The starting design is a nanobody that sits on a largely helical face of its target, an ArsR family transcriptional regulator from Alphaproteobacteria.

Target sequence: MSFEDFLAADARLTILKELARQSDGRLNETLLTTVLDTFGYKRSREWVRTQLRKLEELGAVTLMQAGTVLIASITRAGMDHVERRSLLEGVAKPSPEA

Starting nanobody: QVQLQESGGGLVQPGGSLRLSCAASGFTFGIGVMSWVRQAPGEGREWVSDIGTRGDATLYADSVKGRFTIARDNVKNTLYLLMDSLKSDDTAVYYCARRDLGSKNPYDGFAHWGQGTQVTVSS

Modelled complex:
Amino acid sequence: MSFEDFLAADARLTILKELARQSDGRLNETLLTTVLDTFGYKRSREWVRTQLRKLEELGAVTLMQAGTVLIASITRAGMDHVERRSLLEGVAKPSPEA
Amino acid sequence: QVQLQESGGGLVQPGGSLRLSCAASGFTFGIGVMSWVRQAPGEGREWVSDIGTRGDATLYADSVKGRFTIARDNVKNTLYLLMDSLKSDDTAVYYCARRDLGSKNPYDGFAHWGQGTQVTVSS
Repeated sequence: MSFEDFLAADARLTILKELARQSDGRLNETLLTTVLDTFGYKRSREWVRTQLRKLEELGAVTLMQAGTVLIASITRAGMDHVERRSLLEGVAKPSPEA
Repeated sequence: QVQLQESGGGLVQPGGSLRLSCAASGFTFGIGVMSWVRQAPGEGREWVSDIGTRGDATLYADSVKGRFTIARDNVKNTLYLLMDSLKSDDTAVYYCARRDLGSKNPYDGFAHWGQGTQVTVSS
């Protein structure tokens, strides 16, 4: 696993966990970019959007366009990954201690 | 400001084990990706291991793979390095560090270093 693959997989898990914390399972990409920045992922909005599209490809989120901003909603498959019921390839596995 | 303090080093015989700890304090934000880096006498610093923000994604240098285990406890804000099957080549000062994950080049460095803990493997 390359360092970039490690970072992307870690960021994707962080996105899913933050969505799962929301009562409606949703956050827009601007808020997600800010959230990732607090974890030290000082990455562009475009890099974050790339991660969101990958999560959509995996079936872990749905994306809706609201003007120029994407809104991500966690799916049942995304929740199953966070809860370790069924794991998605390309997303870091949830820690047993977390 | 983030402060990092390593502990748990010491003198151990070849084949022995140690557990290093790194207490992180001064938090105004999440810890992010954490690392262990070591420096042997007269050598440059050598990256040992990375652990992802949530503690499940890990990377290891080939020289320690299968012998060392990185872990973290995000409730206690503590990073660990479990070192098994220690060899004389593992003798070094071990530092914990927080990765600088800027949008440009994530290999440019580590931000916020601990002061290090000495590990000596000697018969």

Numbering is sequential along each chain, with no antibody scheme. The nanobody's CDR2 loop lies across target Phe6, Asp10 and Phe39, while CDR3 reaches target Phe3, Leu7, Gly40 and Tyr41. All structures and outcomes here are computed predictions, and none is measured. Every replacement is in the nanobody.

## Variant 1

What does Gly52Tyr do, where the glycine only grazes target Phe6 and Asp10? Predicted binding is weaker than for the starting design. The variant cannot be placed reliably, perhaps because the ring has no room.

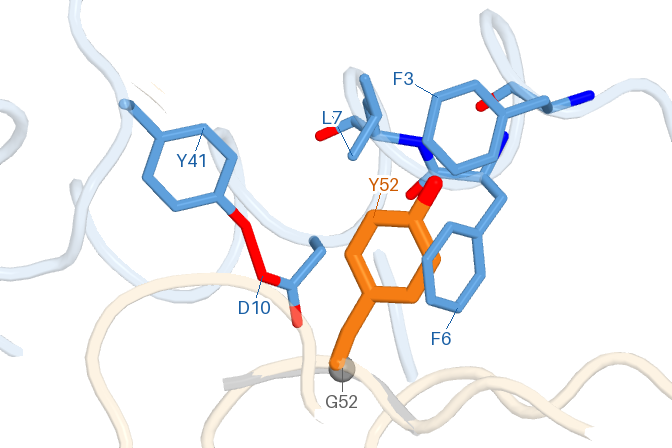
Gly52Tyr laid onto the earlier pose near target Phe6 and Asp10, with the old residue gray, the new orange and the target blue. Here and below, any dashes link polar atoms that lie close in one sampled model; the discussion ignores those that don't recur across predictions.

## Variant 2

Arg54 rests on target Lys17 and Phe39 and forms a salt bridge with Glu18, while Tyr107 makes no lasting contact. How do Arg54Trp and Tyr107Asp fare together? Predicted binding is greatly improved, and both enter the running best. Trp54 covers target Leu13, Thr14, Lys17 and Phe39 and hydrogen-bonds to Thr14. Asp107 has no steady partner, so the broad ring is the likelier cause, though this pair cannot establish that.

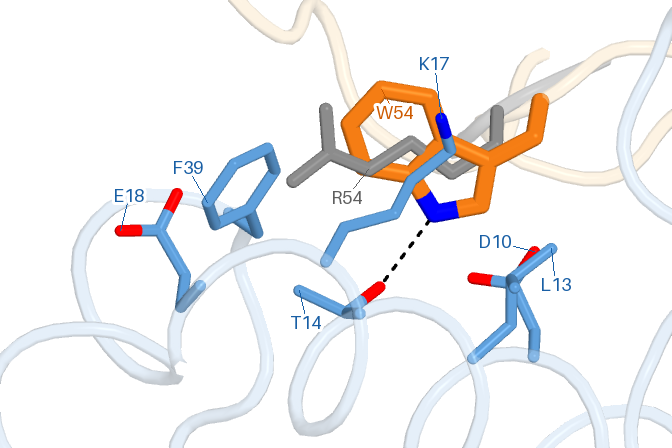
Arg54Trp beside target Leu13, Thr14, Lys17, Glu18 and Phe39.

## Variant 3

What follows from Thr53Met, where the threonine touches target Phe39 and hydrogen-bonds to Asp10 through both backbone and side chain? The predicted effect is negative. Methionine keeps the packing and the backbone bond, so the missing hydroxyl probably accounts for the cost.

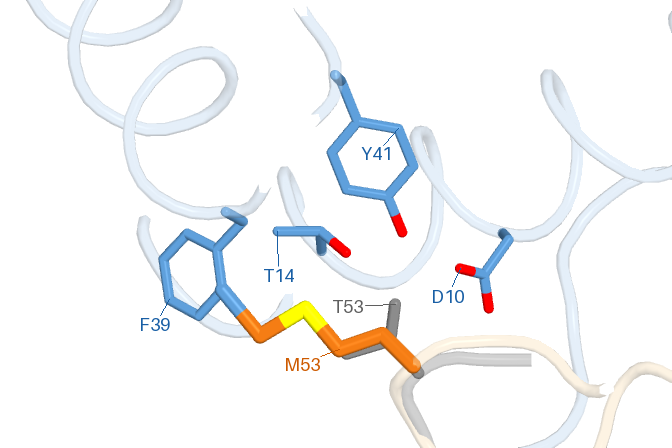
Thr53Met near target Asp10, Phe39 and Tyr41.

## Variant 4

Asp56 lies against target Lys93, so what does Asp56Thr change? It is predicted to be beneficial and joins the running best. Threonine adds a hydrogen bond to the Lys93 backbone, and nanobody Thr53 gains one to target Tyr41, although nanobody Pro106 leaves target Phe3. The new bonds may help, as may removing a negative charge near target Asp10.

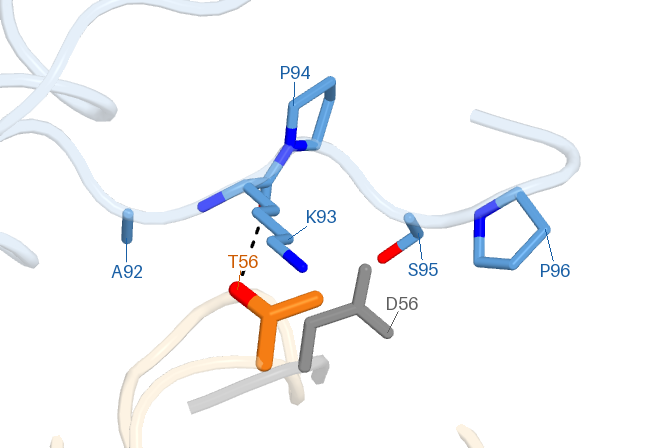
Asp56Thr alongside target Ala92 to Pro96.

## Variant 5

How does Ala57Leu fare, where the alanine touches only target Phe6? This variant is expected to be a stronger binder and becomes the running best. Leucine reaches target Met1, Phe6, Ala9, Asp10 and Ala92, apparently filling space that alanine leaves empty. Nanobody Pro106 also returns to target Phe3.

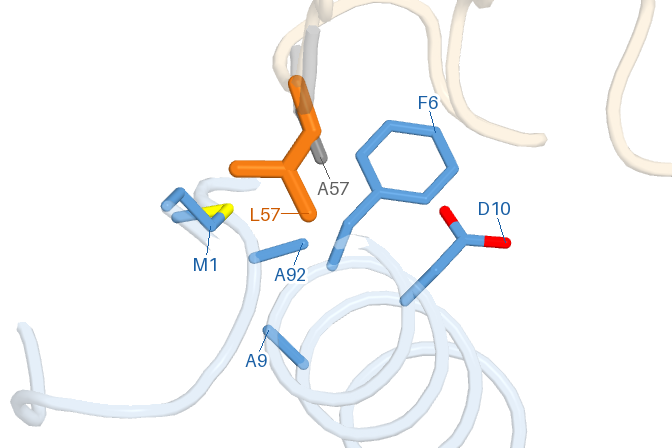
Ala57Leu among target Met1, Phe6, Ala9, Asp10 and Ala92.

## Variant 6

With Gly52 still just brushing target Phe6 and Asp10, what does Gly52Tyr do in the current running best? Predicted binding is much weaker. Again no dependable arrangement emerges, which suggests crowding.

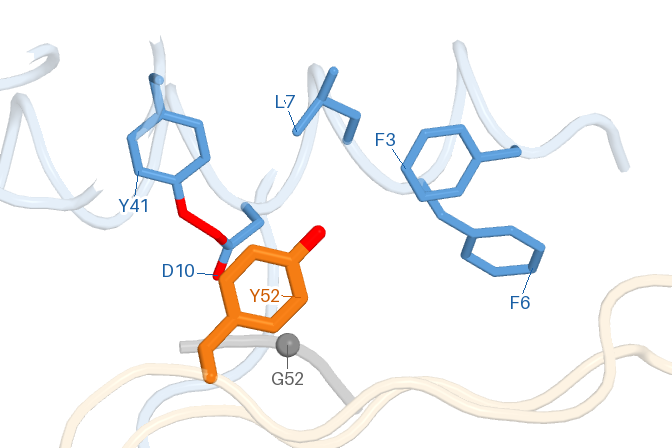
Gly52Tyr near target Phe3, Phe6, Leu7, Asp10 and Tyr41.

## Variant 7

What comes of Leu59Phe, where the leucine rests on target Met1, Phe3 and Phe6? Predicted binding is reduced. The ring keeps both target phenylalanines but trades Met1 for Ser2, and nanobody Leu57 also loses Met1. A branched side chain seems the better fit.

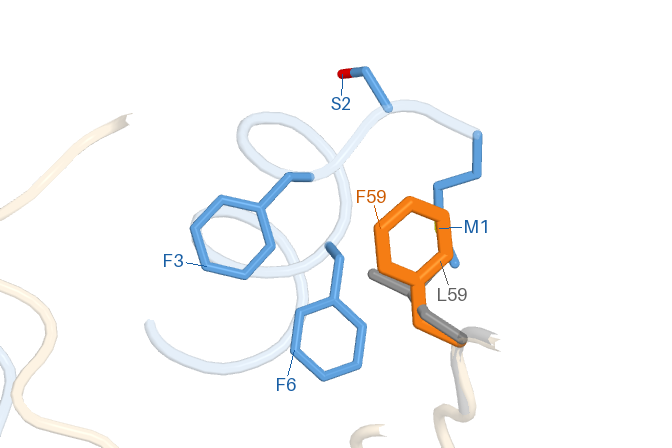
Leu59Phe beside target Met1, Ser2, Phe3 and Phe6.

## Variant 8

Thr53 bonds to target Asp10 and Tyr41, and Arg99 leans on target Phe3. What happens with Thr53Ala and Arg99Lys? The pair is predicted to be deleterious. Ala53 loses the side-chain hydrogen bonds, while Lys99 stays on Phe3 and nanobody Pro106 comes off it. Hydroxyl loss fits the Thr53Met result, but either replacement could contribute.

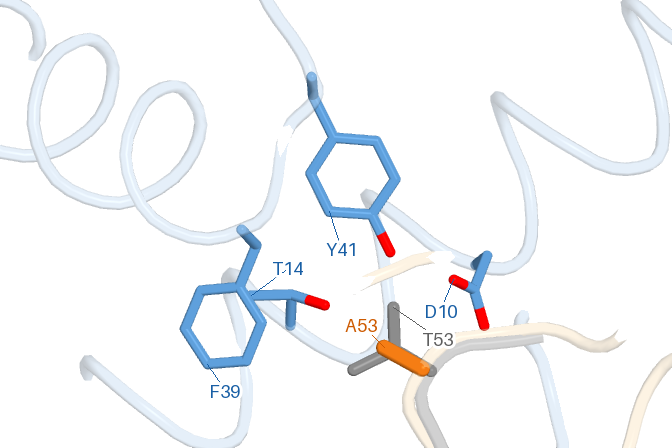
Thr53Ala near target Asp10, Phe39 and Tyr41.

## Variant 9

What about Gly32Asp with Arg98Asn, where the glycine skims target Phe39 and the arginine bonds to the backbone of target Thr38? The predicted effect is strongly negative. Asp32 hardly meets the target, and Asn98 has no steady contact. Nanobody Phe29 leaves Thr38 as nanobody Ile31 meets Phe39, hinting at a shift in CDR1, though the two replacements' effects cannot be separated.

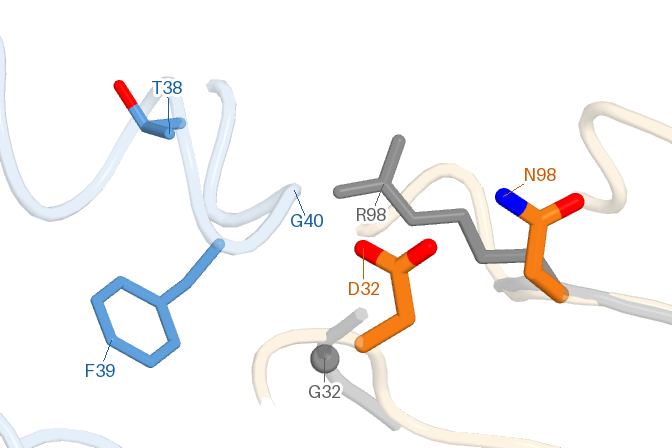
Gly32Asp and Arg98Asn near target Thr38, Phe39 and Gly40.

## Variant 10

How does Arg98Val alone fare, replacing that same partner of target Thr38? Predicted binding is essentially unchanged, and the running best keeps arginine. The Thr38 bond disappears, as does the bond from nanobody Thr53 to target Tyr41, so neither appears essential.

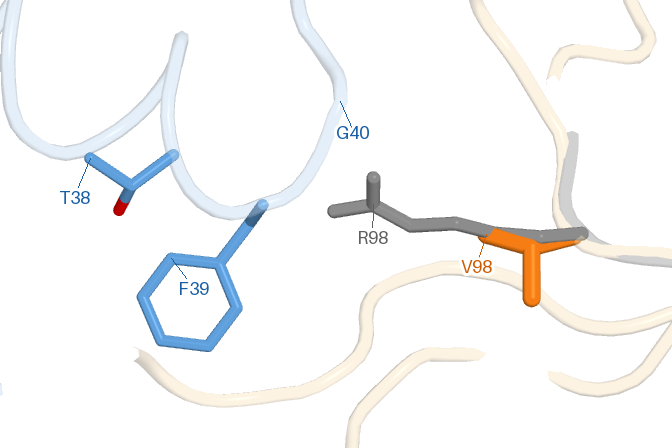
Arg98Val near target Thr38, Phe39 and Gly40.

## Variant 11

Thr56 and Arg98 bond to the target backbone at Lys93 and Thr38 respectively. What do Thr56Leu and Arg98Met do? The variant is expected to be a far weaker binder. Leu56 touches target Lys93 and Ser95, but both bonds go, along with nanobody Thr53's bond to target Tyr41. Since valine is tolerated at 98, position 56 is the likelier, though unproven, cause.

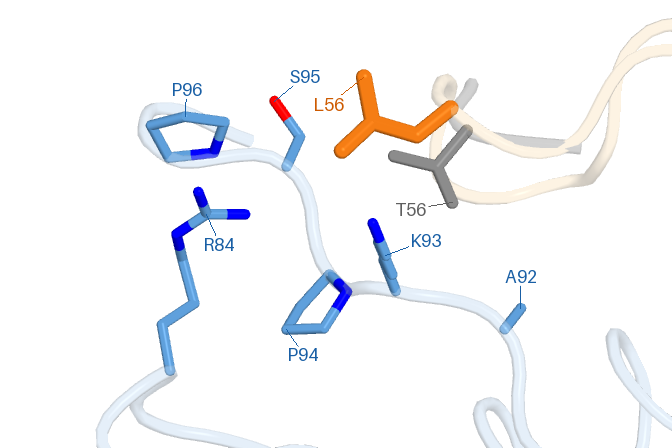
Thr56Leu beside target Lys93, Pro94 and Ser95.

## Variant 12

What results from Thr53Arg and Thr56Ser, where the first threonine bonds to target Asp10 and Tyr41 and the second to target Lys93? Predicted binding is weaker. Ser56 preserves its bond, whereas Arg53 touches target Phe39 and Tyr41 without the side-chain bonds, and nanobody Trp54 loses Phe39. This points toward position 53 without isolating it.

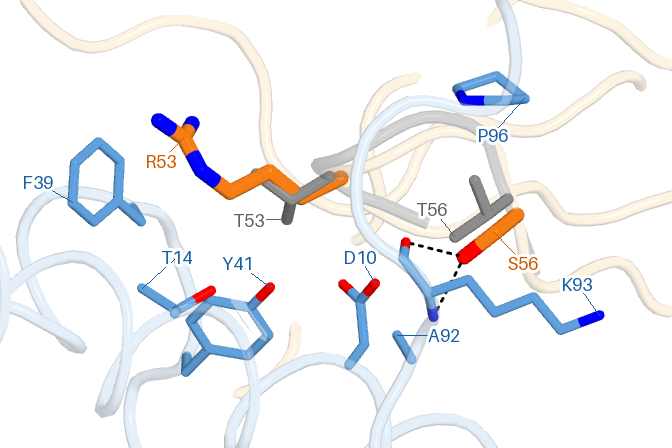
Thr53Arg and Thr56Ser with target Asp10, Phe39, Tyr41 and Lys93.

## Variant 13

Gly52 lightly meets target Phe6 and Asp10. Leu101 nestles against target Leu7, Gly40 and Tyr41, its backbone bonding to Gly40 and Arg43. How do Gly52Thr and Leu101Trp fare? Predicted binding is sharply reduced. The complex has no reliable arrangement, and added bulk at either site could be responsible.

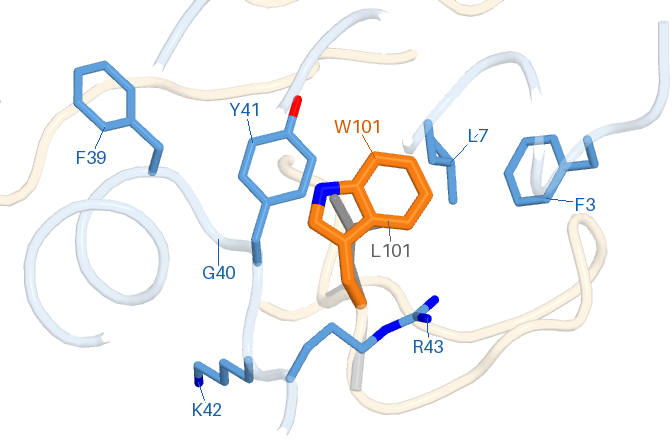
Leu101Trp near target Leu7, Gly40, Tyr41 and Arg43.

## Variant 14

What does Ile51Trp do, where the isoleucine scarcely reaches target Phe6? It is predicted to be highly deleterious. Tryptophan touches just as little, so the contacts do not explain the result. Its bulk may disturb the nanobody's own packing.

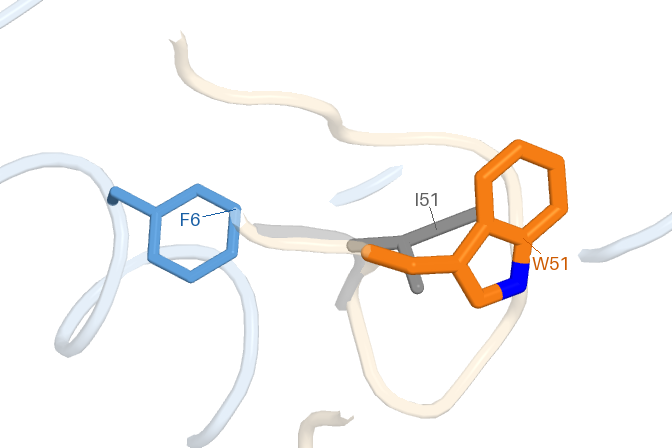
Ile51Trp near target Phe6.

## Variant 15

Trp54 covers target Leu13, Thr14, Lys17 and Phe39, bonding to Thr14 and, through its backbone, to Ser95. What is the effect of Trp54Arg? Predicted binding is far weaker. Arginine keeps only Leu13 and Lys17 and puts positive charge beside that lysine. Because nanobody Asp107 remains, this supports tryptophan as the source of the gain in variant 2.

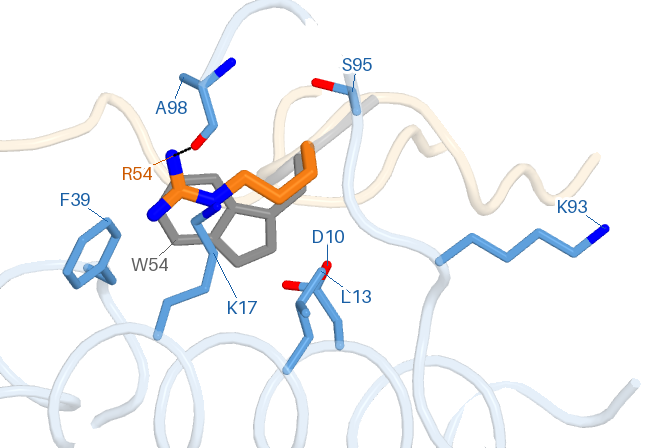
Trp54Arg beside target Leu13, Lys17, Phe39 and Ser95.

## Variant 16

What happens with Lys104Glu, where the lysine just grazes target Glu4 and Arg43? It is predicted to be neutral and is not carried forward. Glutamate only brushes Arg43, so this position is probably too peripheral for its charge to matter.

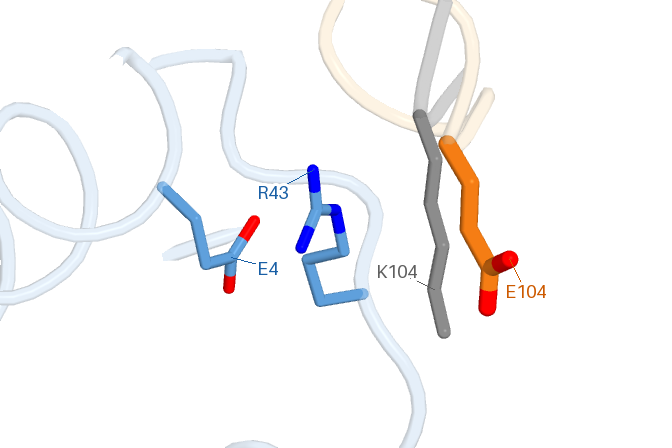
Lys104Glu near target Glu4 and Arg43.

## Variant 17

How does Trp54Met fare, replacing the ring that spans target Leu13, Thr14, Lys17 and Phe39? The predicted effect is large and negative. Methionine retains only Leu13 and Lys17, without the hydrogen bonds. Since this uncharged residue also does poorly, lost coverage and bonding explain position 54 better than repulsion alone.

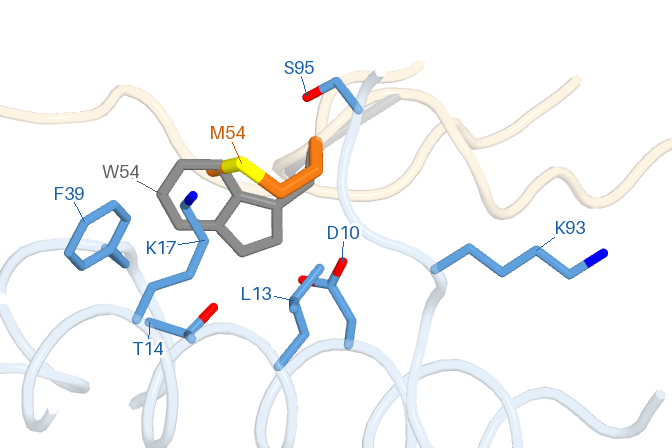
Trp54Met beside target Leu13, Thr14, Lys17 and Phe39.

## Variant 18

What does Gly32Arg do, where the glycine skims target Phe39? Predicted binding is reduced. Arginine makes only glancing contact with target Phe39 and Gly40. As in variant 9, nanobody Ile31 meets Phe39 and nanobody Phe29 leaves target Thr38, suggesting that a side chain here reshapes CDR1.

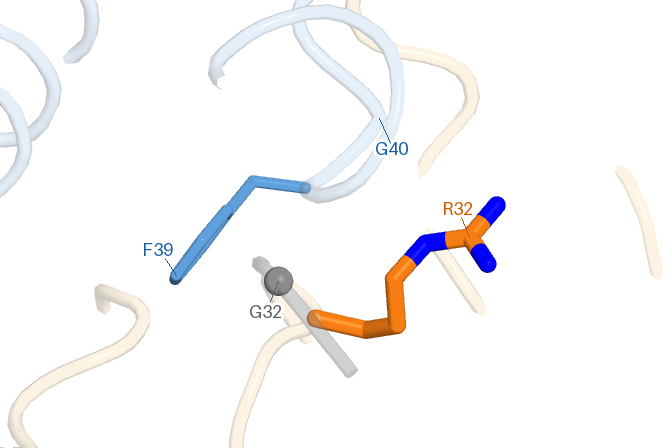
Gly32Arg near target Phe39 and Gly40.

## The overall best

Variant 5 is the overall best, carrying Arg54Trp, Asp56Thr, Ala57Leu and Tyr107Asp. It is expected to be a much stronger binder than the start, and its interface is modelled with confidence.

Final nanobody: QVQLQESGGGLVQPGGSLRLSCAASGFTFGIGVMSWVRQAPGEGREWVSDIGTWGTLTLYADSVKGRFTIARDNVKNTLYLLMDSLKSDDTAVYYCARRDLGSKNPDDGFAHWGQGTQVTVSS

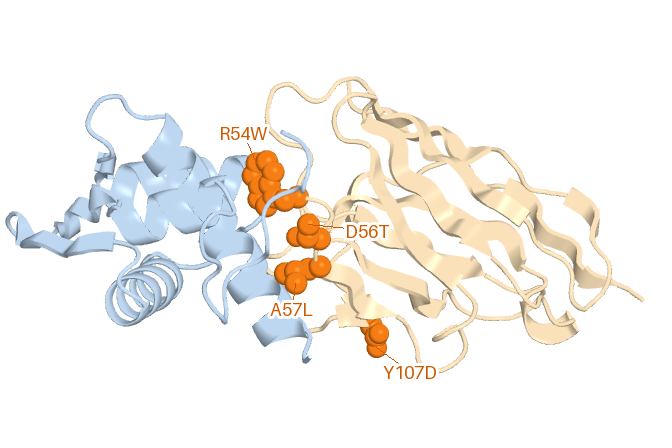
The final complex, with the target pale blue, the nanobody pale orange and the side chains that differ from the start as orange spheres.

## What this target wants

The predictions favor an interface built around nanobody CDR2. Position 54 prefers tryptophan, spread over target Leu13, Thr14, Lys17 and Phe39. Threonines at 53 and 56 offer small hydroxyl-bearing side chains to target Asp10 and the Lys93 backbone. Leucines at 57 and 59 suit the nonpolar patch around target Met1 and Phe6. In CDR3, Leu101 adds packing and backbone bonds, although its role is not tested alone.

The predictions disfavor removing the hydroxyl at nanobody position 53, putting aromatic rings at 51 or 59, and replacing the glycines at 32 and 52 with larger residues. Valine at 98 and glutamate at 104 appear tolerated, with no predicted gain.